Mutating a nanobody against a DUF2267 domain-containing protein

The target is a DUF2267 domain-containing protein from Rhodospirillaceae, possibly a single domain of it, with the sequence: MSVTGLRVFDETLQLTHSWLKDLMQRLDWDNRQDAYAALRAVLHALRDRMSVDEAAQLGAQLPMLIRGFYYEGWHPAHKPLKERHKAQFFDHVGREMRRDGNFDPEPVVEAVFELLADRVSVGEIDDIKGLLPAELKALWPA

The starting binder is a nanobody (VHH), numbered sequentially along its chain: QVQLVESGGGLVQVGGSLRLSCVVSGSILSDYIMGWYRQAPGKRREMVADILGSGRTHYAGSVKGRFTISRDNAKKTSYLQMNNVKPEDTGVYYCRLISIDVYWGQGTQVTVSS

Predicted starting complex, target first:
């Protein structure tokens, strides 16, 4: 039975909850708000280091609700960011999650990359990896 | 309960053709992604092709131009047309479905002989 009265809304909610649950399982976390913050932060860091075309193509494969917060705050005219090293990517994620300097974002980034690699077509993921420098490409599952 | 059943595998001569099918049963989302993967002995499972609900396709470089993925949404079926097969195409071929969760089929063996 439809919760919202519109199938497409019900489906994006179901799919978004599925992605957050999957991410929580990969991280062994029990706080959905933290999983949301992690997913949002890594997607923003990734989005901002991709070409406009690739960012849009990834967005097309995200659940509709996830796509919404993936685009939130995006300023495409200043992208891709020139700061491409792994440490800068990690700093971006940490700032987005509002964590102090003791936070290690690497497990979070790897878990989100694993999630994306499982949920987005592999052809799209291979295209994205081709845009990234070697140290960021290495964070993706083989 | 979602299930994926592959069929159409078997023995095929080098340069020949084979068509694999994957039928999805059970309740799935309106928009879903189907794909084909393969695993050769001693190697890890690799992507062969995928197809989005929109019809957009991606192919591994090693099969581009020789293999064609397609789908029939009314039958919830994905097809992999394998043309001009080579010995390196030998392996177990798995259907993959991305819906509310990620689902895999049991695999179907393809063996390319000279």
């Amino acid at each position: 039975m439809s919760v919202t009265g519109l199938r497409v809304f019900d489906e994006t909610l179901q799919l978004t909850h599925s992605w957050l649950k999957d991410l929580m399982q990969r991280l062994d976390w029990d706080n959905r708000q933290d999983a949301y913050a992690a997913l949002r932060a890594v997607l923003h860091a990734l989005r901002d280091r991709m070409s406009v075309d690739e960012a849009a193509q990834l967005g097309a494969q995200l659940p509709m609700l996830i796509r919404g917060f993936y685009y939130e705050g995006w300023h495409p005219a200043h992208k891709p960011l020139k700061e491409r090293h792994k440490a800068q990517f990690f700093d971006h994620v940490g700032r987005e999650m509002r964590r102090d300097g003791n936070f290690d974002p690497e497990p979070v980034v790897e878990a989100v990359f694993e999630l994306l690699a499982d949920r987005v077509s592999v052809g799209e993921i291979d295209d994205i990896k081709g845009l990234l420098p070697a140290e960021l490409k290495a964070l993706w599952p083989a | 309960q979602v299930q994926l059943v592959e069929s159409g595998g078997g023995l095929v001569q080098v340069g020949g053709s084979l068509r694999l099918s994957c039928v999805v049963s059970g309740s799935i989302l309106s928009d879903y992604i189907m794909g084909w993967y393969r695993q050769a002995p001693g190697k890890r499972r690799e992507m062969v092709a995928d197809i989005l609900g929109s019809g957009r396709t991606h192919y591994a470089g090693s099969v581009k131009g020789r293999f064609t993925i397609s789908r029939d949404n009314a039958k919830k079926t994905s097809y992999l047309q394998m043309n001009n097969v080579k010995p390196e195409d030998t392996g177990v071929y798995y259907c993959r479905l991305i819906s509310i969760d990620v689902y895999w089929g049991q695999g179907t063996q393809v063996t390319v002989s000279s």

All structures here are modeled, and every effect on binding is a prediction drawn from them rather than a measurement.

The first trial, Ile33→Leu in CDR1, is expected to leave affinity about the same. Ile33 only grazes target Gln61, Arg119 and Ser121, whereas leucine rests against Ser121. The two isomers are similarly hydrophobic, and the closer fit brings no evident gain, so the starting design remains the template, the best design so far.

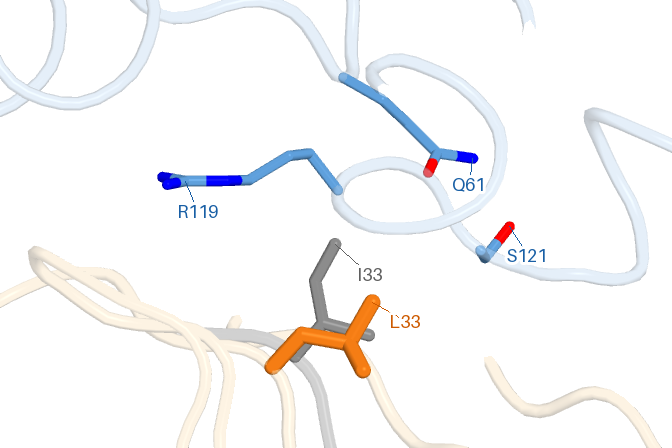
Ile33→Leu near target Gln61, Arg119 and Ser121, with the old side chain gray, the new one orange and target residues blue. Throughout, dashed lines are the polar contacts of just the one model drawn; the text follows the consensus of the predictions, so the two can differ.

Ile33→Leu/Leu52→Met/Ile98→Gln is predicted to reduce affinity. In the template, Leu52 of CDR2 lies against target Gln61 and Ile98 of CDR3 against target Arg119, but the variant cannot be placed reliably. Since Leu33 alone is neutral, suspicion falls on the other mutations. Polar glutamine may be a poor partner for the aliphatic stem of Arg119.

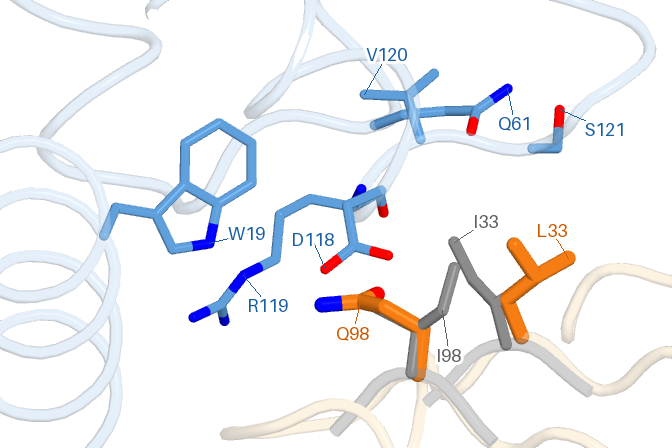
Ile98→Gln and Ile33→Leu, with target Gln61, Asp118, Arg119 and Ser121.

A large loss of affinity is expected from Ser99→Lys/Asp101→Tyr in CDR3. Ser99 merely brushes target Leu15 and Arg119, while Asp101 forms a hydrogen bond with target Ser18 and a salt bridge with Arg119. No dependable binding mode emerges. Removing the carboxylate and adding a positive charge near the arginine could each contribute.

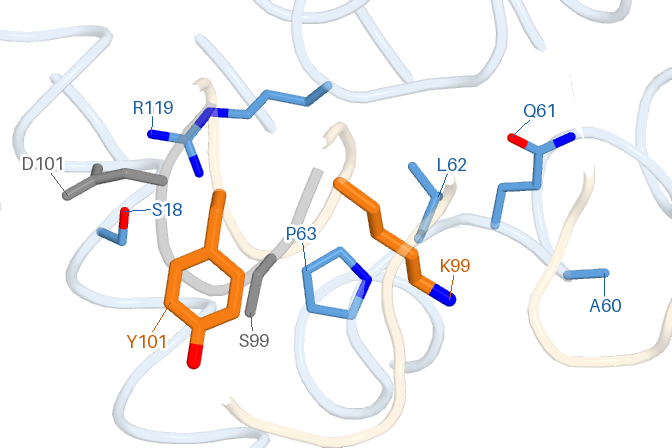
Ser99→Lys/Asp101→Tyr laid onto the template's pose, near target Ser18, Gln61 and Arg119.

Leu29→Ile, tried alone in CDR1, is expected to reduce affinity. Leu29 sits against Glu11 and Leu15 on a target helix, and with isoleucine the binder's position becomes uncertain. Hydrophobicity is preserved, and the contacts do not explain the loss.

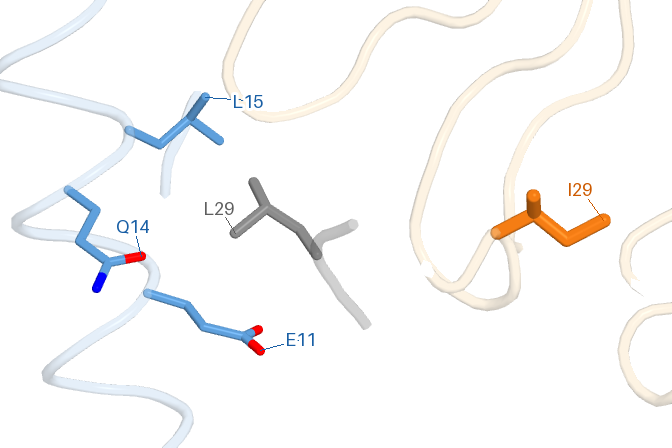
Leu29→Ile laid onto the template's pose, beside target Glu11, Gln14 and Leu15.

With Ile98→Asn/Ser99→Leu, predicted affinity falls sharply. The mutations put a short polar amide where Ile98 meets target Arg119, and a bulky group where Ser99 skims target Leu15 and Arg119. The modeled complex is unreliable, so lost nonpolar contact and crowding of CDR3 are only possible causes.

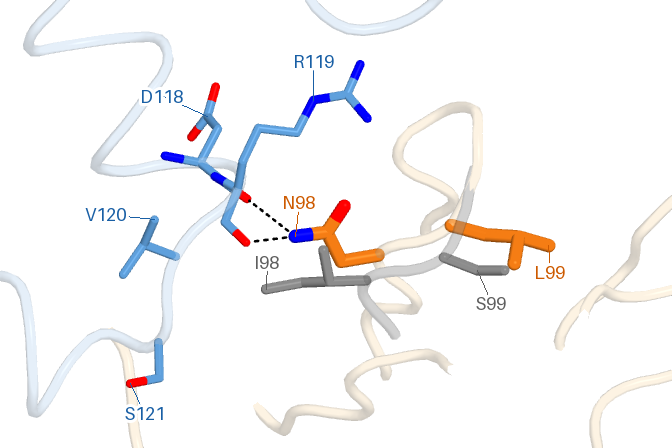
Ile98→Asn/Ser99→Leu near target Asp118, Arg119, Val120 and Ser121.

Leu29→Asp/Ile33→Met/Ile98→Val is also expected to reduce affinity greatly. The variant has no trustworthy placement to compare with the template. Aspartate would bring a negative charge to target Glu11 and hydrophobic Leu15, a plausible mismatch, although the changes beside target Ser121 and Arg119 are not tested separately.

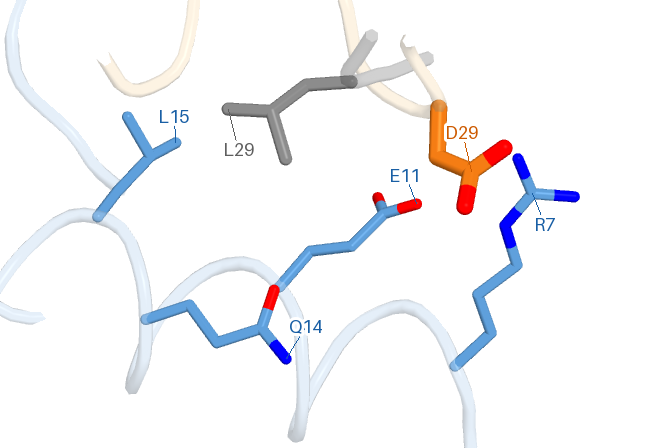
Leu29→Asp near target Arg7, Glu11, Gln14 and Leu15.

The next trial, Leu29→Ile/Asp31→Asn/Ile98→Val, is expected to enhance affinity greatly, and it becomes the template. Ile29 keeps the contact with target Glu11 and Leu15, and the smaller Val98 keeps that with target Arg119. Position 31 in CDR1 makes no stable target contact before or after, so losing its charge might act indirectly, through loop shape or electrostatics. Because Ile29 alone is unfavorable, the gain appears to depend on its companions, but none can be credited individually. In this template, binder Ile33 and Leu52 both lie against target Ser121.

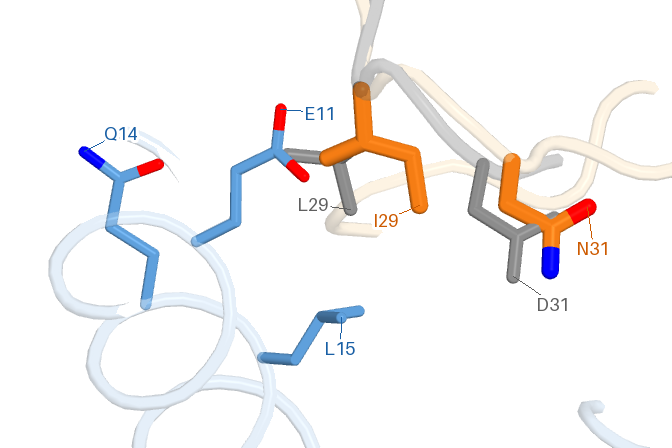
Leu29→Ile and Asp31→Asn, with target Glu11, Gln14 and Leu15.

Ile29→Leu/Leu52→Ala/Val98→Ile, which reverses two of those mutations and shortens a CDR2 side chain, brings a steep drop in expected affinity. Positions 29 and 98 keep their partners, but Ala52 leaves target Ser121 and only grazes Gln61. Elsewhere, binder Ile33 gains contact with Gln61, and binder Asp50 and Arg56 gain hydrogen bonds to the target's Gly123 backbone and Gln57, respectively. Binder Asp101, however, loses its bonds to Ser18 and Arg119. The new contacts apparently cannot make up for the lost ones.

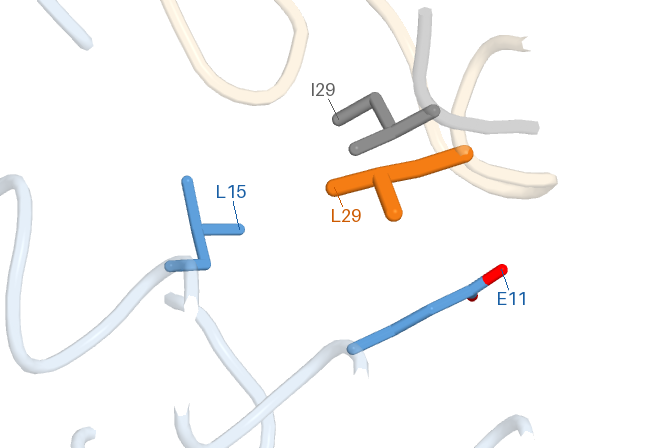
Ile29→Leu beside target Glu11 and Leu15.

For Ile33→Leu/Arg96→Phe/Asp101→Glu, the prediction is much lower affinity. In the template, Arg96 of CDR3 forms a salt bridge with target Asp118 and donates a hydrogen bond to its backbone, and a phenylalanine side chain can do neither. Glutamate keeps the charge of Asp101, but its extra length may suit target Ser18 and Arg119 poorly. Without a credible modeled complex, these remain inferences.

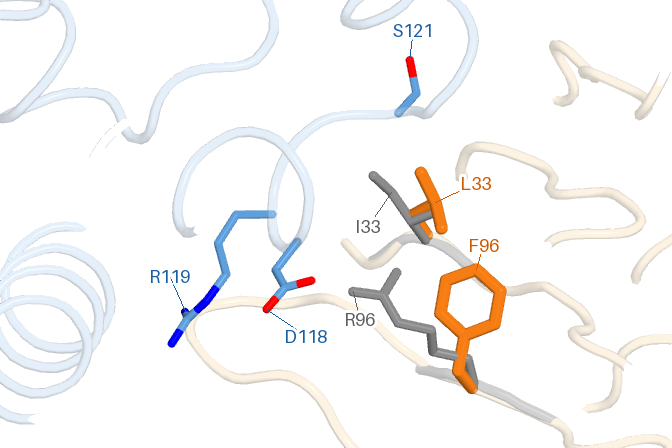
Ile33→Leu and Arg96→Phe laid onto the template's pose, near target Asp118, Arg119 and Ser121.

The single CDR3 mutation Ile100→Pro is expected to reduce affinity severely. Ile100 lies against target Gln14 and Leu15, and its backbone makes hydrogen bonds with target Ser18 and Arg119. Proline lacks an amide hydrogen and restricts the backbone, so it probably disturbs this arrangement. The variant finds no convincing position on the target.

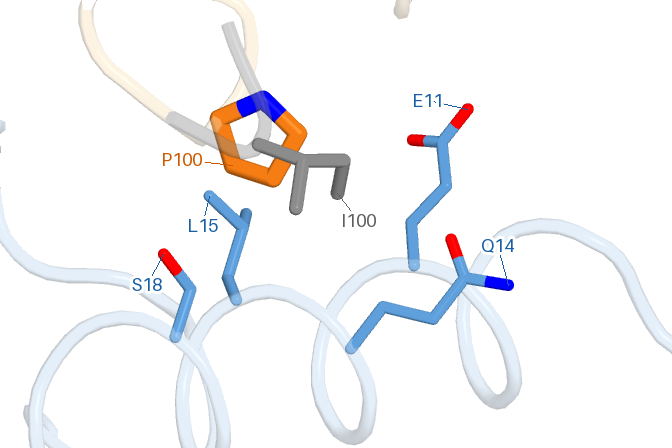
Ile100→Pro laid onto the template's pose, near target Glu11, Gln14, Leu15 and Ser18.

Arg96→Lys is predicted to enhance affinity and is carried into the template. Lysine retains the hydrogen bond to the backbone of target Asp118 but gives up the salt bridge, which therefore seems dispensable. Its slimmer charged tip may fit more easily, though the contacts alone do not account for the gain.

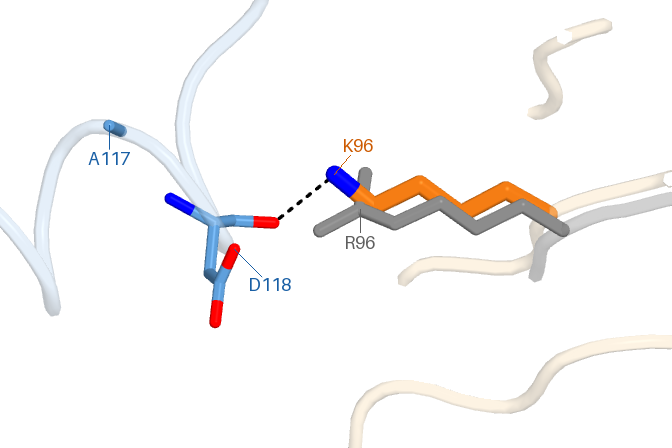
Arg96→Lys beside target Ala117 and Asp118.

Expected affinity declines with Ser99→Thr. Both residues make only glancing contact with target Leu15, so the interface offers no explanation. The added methyl group may instead strain the conformation of CDR3.

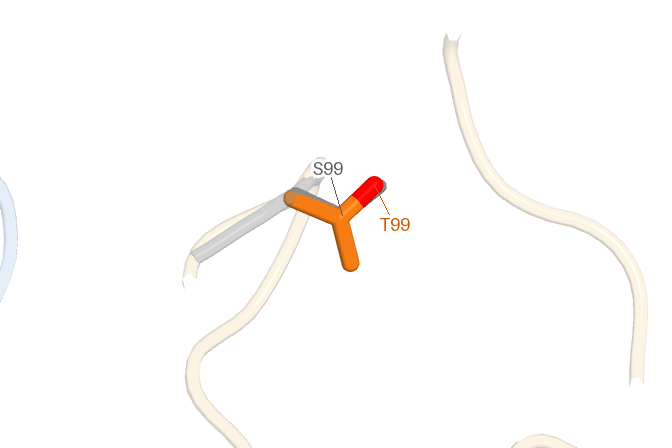
Ser99→Thr, with no target residue close enough to be drawn.

Leu52→Ile/His58→Phe/Asp101→Thr is expected to reduce affinity considerably. Position 52 shifts from target Ser121 to Gln61. In CDR2, His58 lies against target Val122 and Gly123 and forms a hydrogen bond with Asp126, whereas phenylalanine meets Ser121 and Gly123 and cannot make that bond. Thr101 scarcely reaches target Ser18 and Arg119, losing the hydrogen bond and salt bridge, and binder Val102 also loses contact with Arg119. The missing polar interactions in both loops are the likeliest cause.

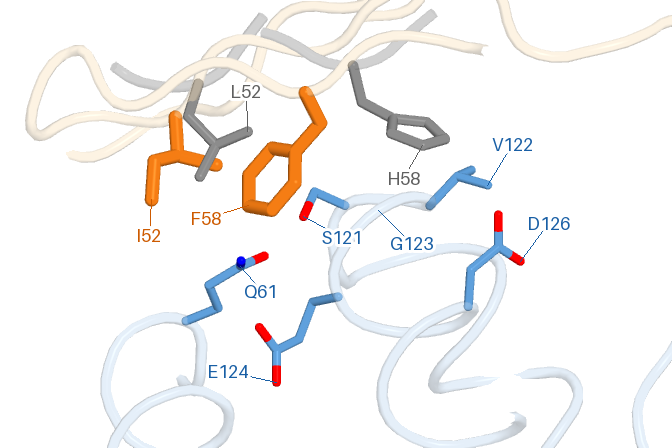
His58→Phe and Leu52→Ile near target Gln61, Ser121, Val122, Gly123 and Asp126.

Lys96→Asn/Val98→Tyr leads to a large predicted loss of affinity. Asparagine may be too short to reach the backbone of target Asp118, and tyrosine too bulky for the place valine occupies against target Arg119. The binder's placement is uncertain, and the two effects cannot be separated.

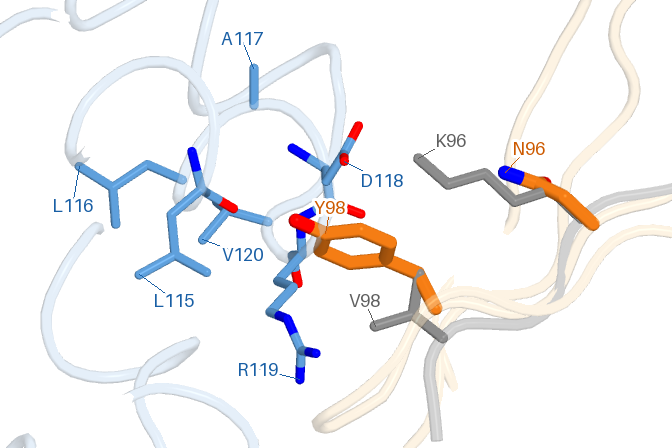
Val98→Tyr/Lys96→Asn laid onto the template's pose, near target Ala117, Asp118, Arg119 and Val120.

Ile33→Leu/Leu52→Ile is expected to enhance affinity and becomes the template. Leu33 maintains contact with target Ser121, while Ile52 only brushes Gln61 and Ser121, more loosely than Leu52 met the latter. The contacts do not explain the gain, though the two side chains may fit together better. The result also suggests that Ile52 was not the main liability when combined with Phe58 and Thr101.

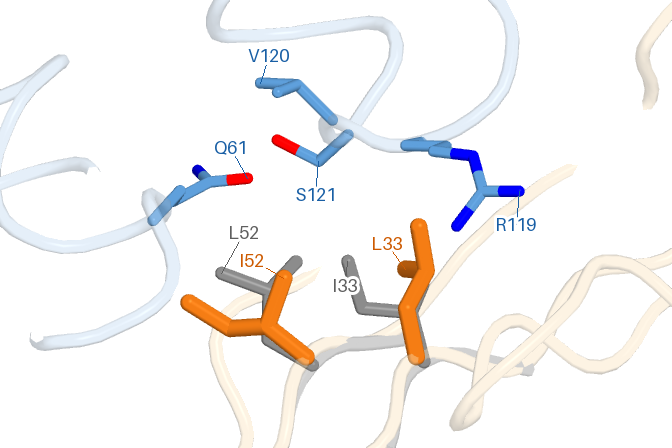
Ile33→Leu/Leu52→Ile near target Gln61, Arg119, Val120 and Ser121.

This template is the best design overall, with a confidently modeled interface and much higher predicted affinity than the start. It carries Leu29→Ile/Asp31→Asn/Ile33→Leu/Leu52→Ile/Arg96→Lys/Ile98→Val, and its sequence is: QVQLVESGGGLVQVGGSLRLSCVVSGSIISNYLMGWYRQAPGKRREMVADIIGSGRTHYAGSVKGRFTISRDNAKKTSYLQMNNVKPEDTGVYYCKLVSIDVYWGQGTQVTVSS

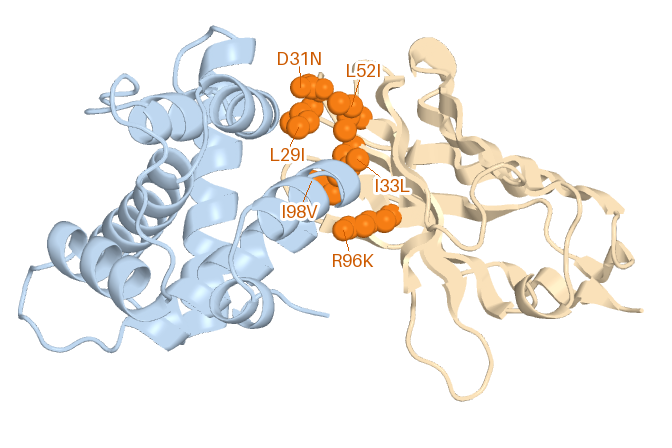
The final complex, with the target pale blue, the binder pale orange and side chains that differ from the start as orange spheres.

The predictions favor a binder whose CDR3 engages the target's Gln14 to Ser18 helix segment together with Asp118 and Arg119. This calls for a long cationic donor at 96, preferably lysine, compact aliphatic residues at 98 and 102, serine at 99, isoleucine with an available backbone at 100, and aspartate at 101. Aliphatic side chains at binder positions 29 and 33 cover target Glu11 and Leu15, and Ser121, respectively, with Ile29 favored only in a background containing Asn31 and Val98, and Leu33 giving a gain only alongside Ile52. Framework Met47, Asp50 and His58 of the binder hold the target's Ser121 to Gly123 stretch, and His58 also bonds to Asp126, although none of these is tested alone.

The predictions disfavor proline at binder position 100 and larger residues at 99. On the weaker evidence of combined mutations, they also argue against replacing Asp101, removing the charge at 96 or the hydrogen bond at 58, and placing an acid at 29, alanine at 52, or a polar or aromatic side chain at 98.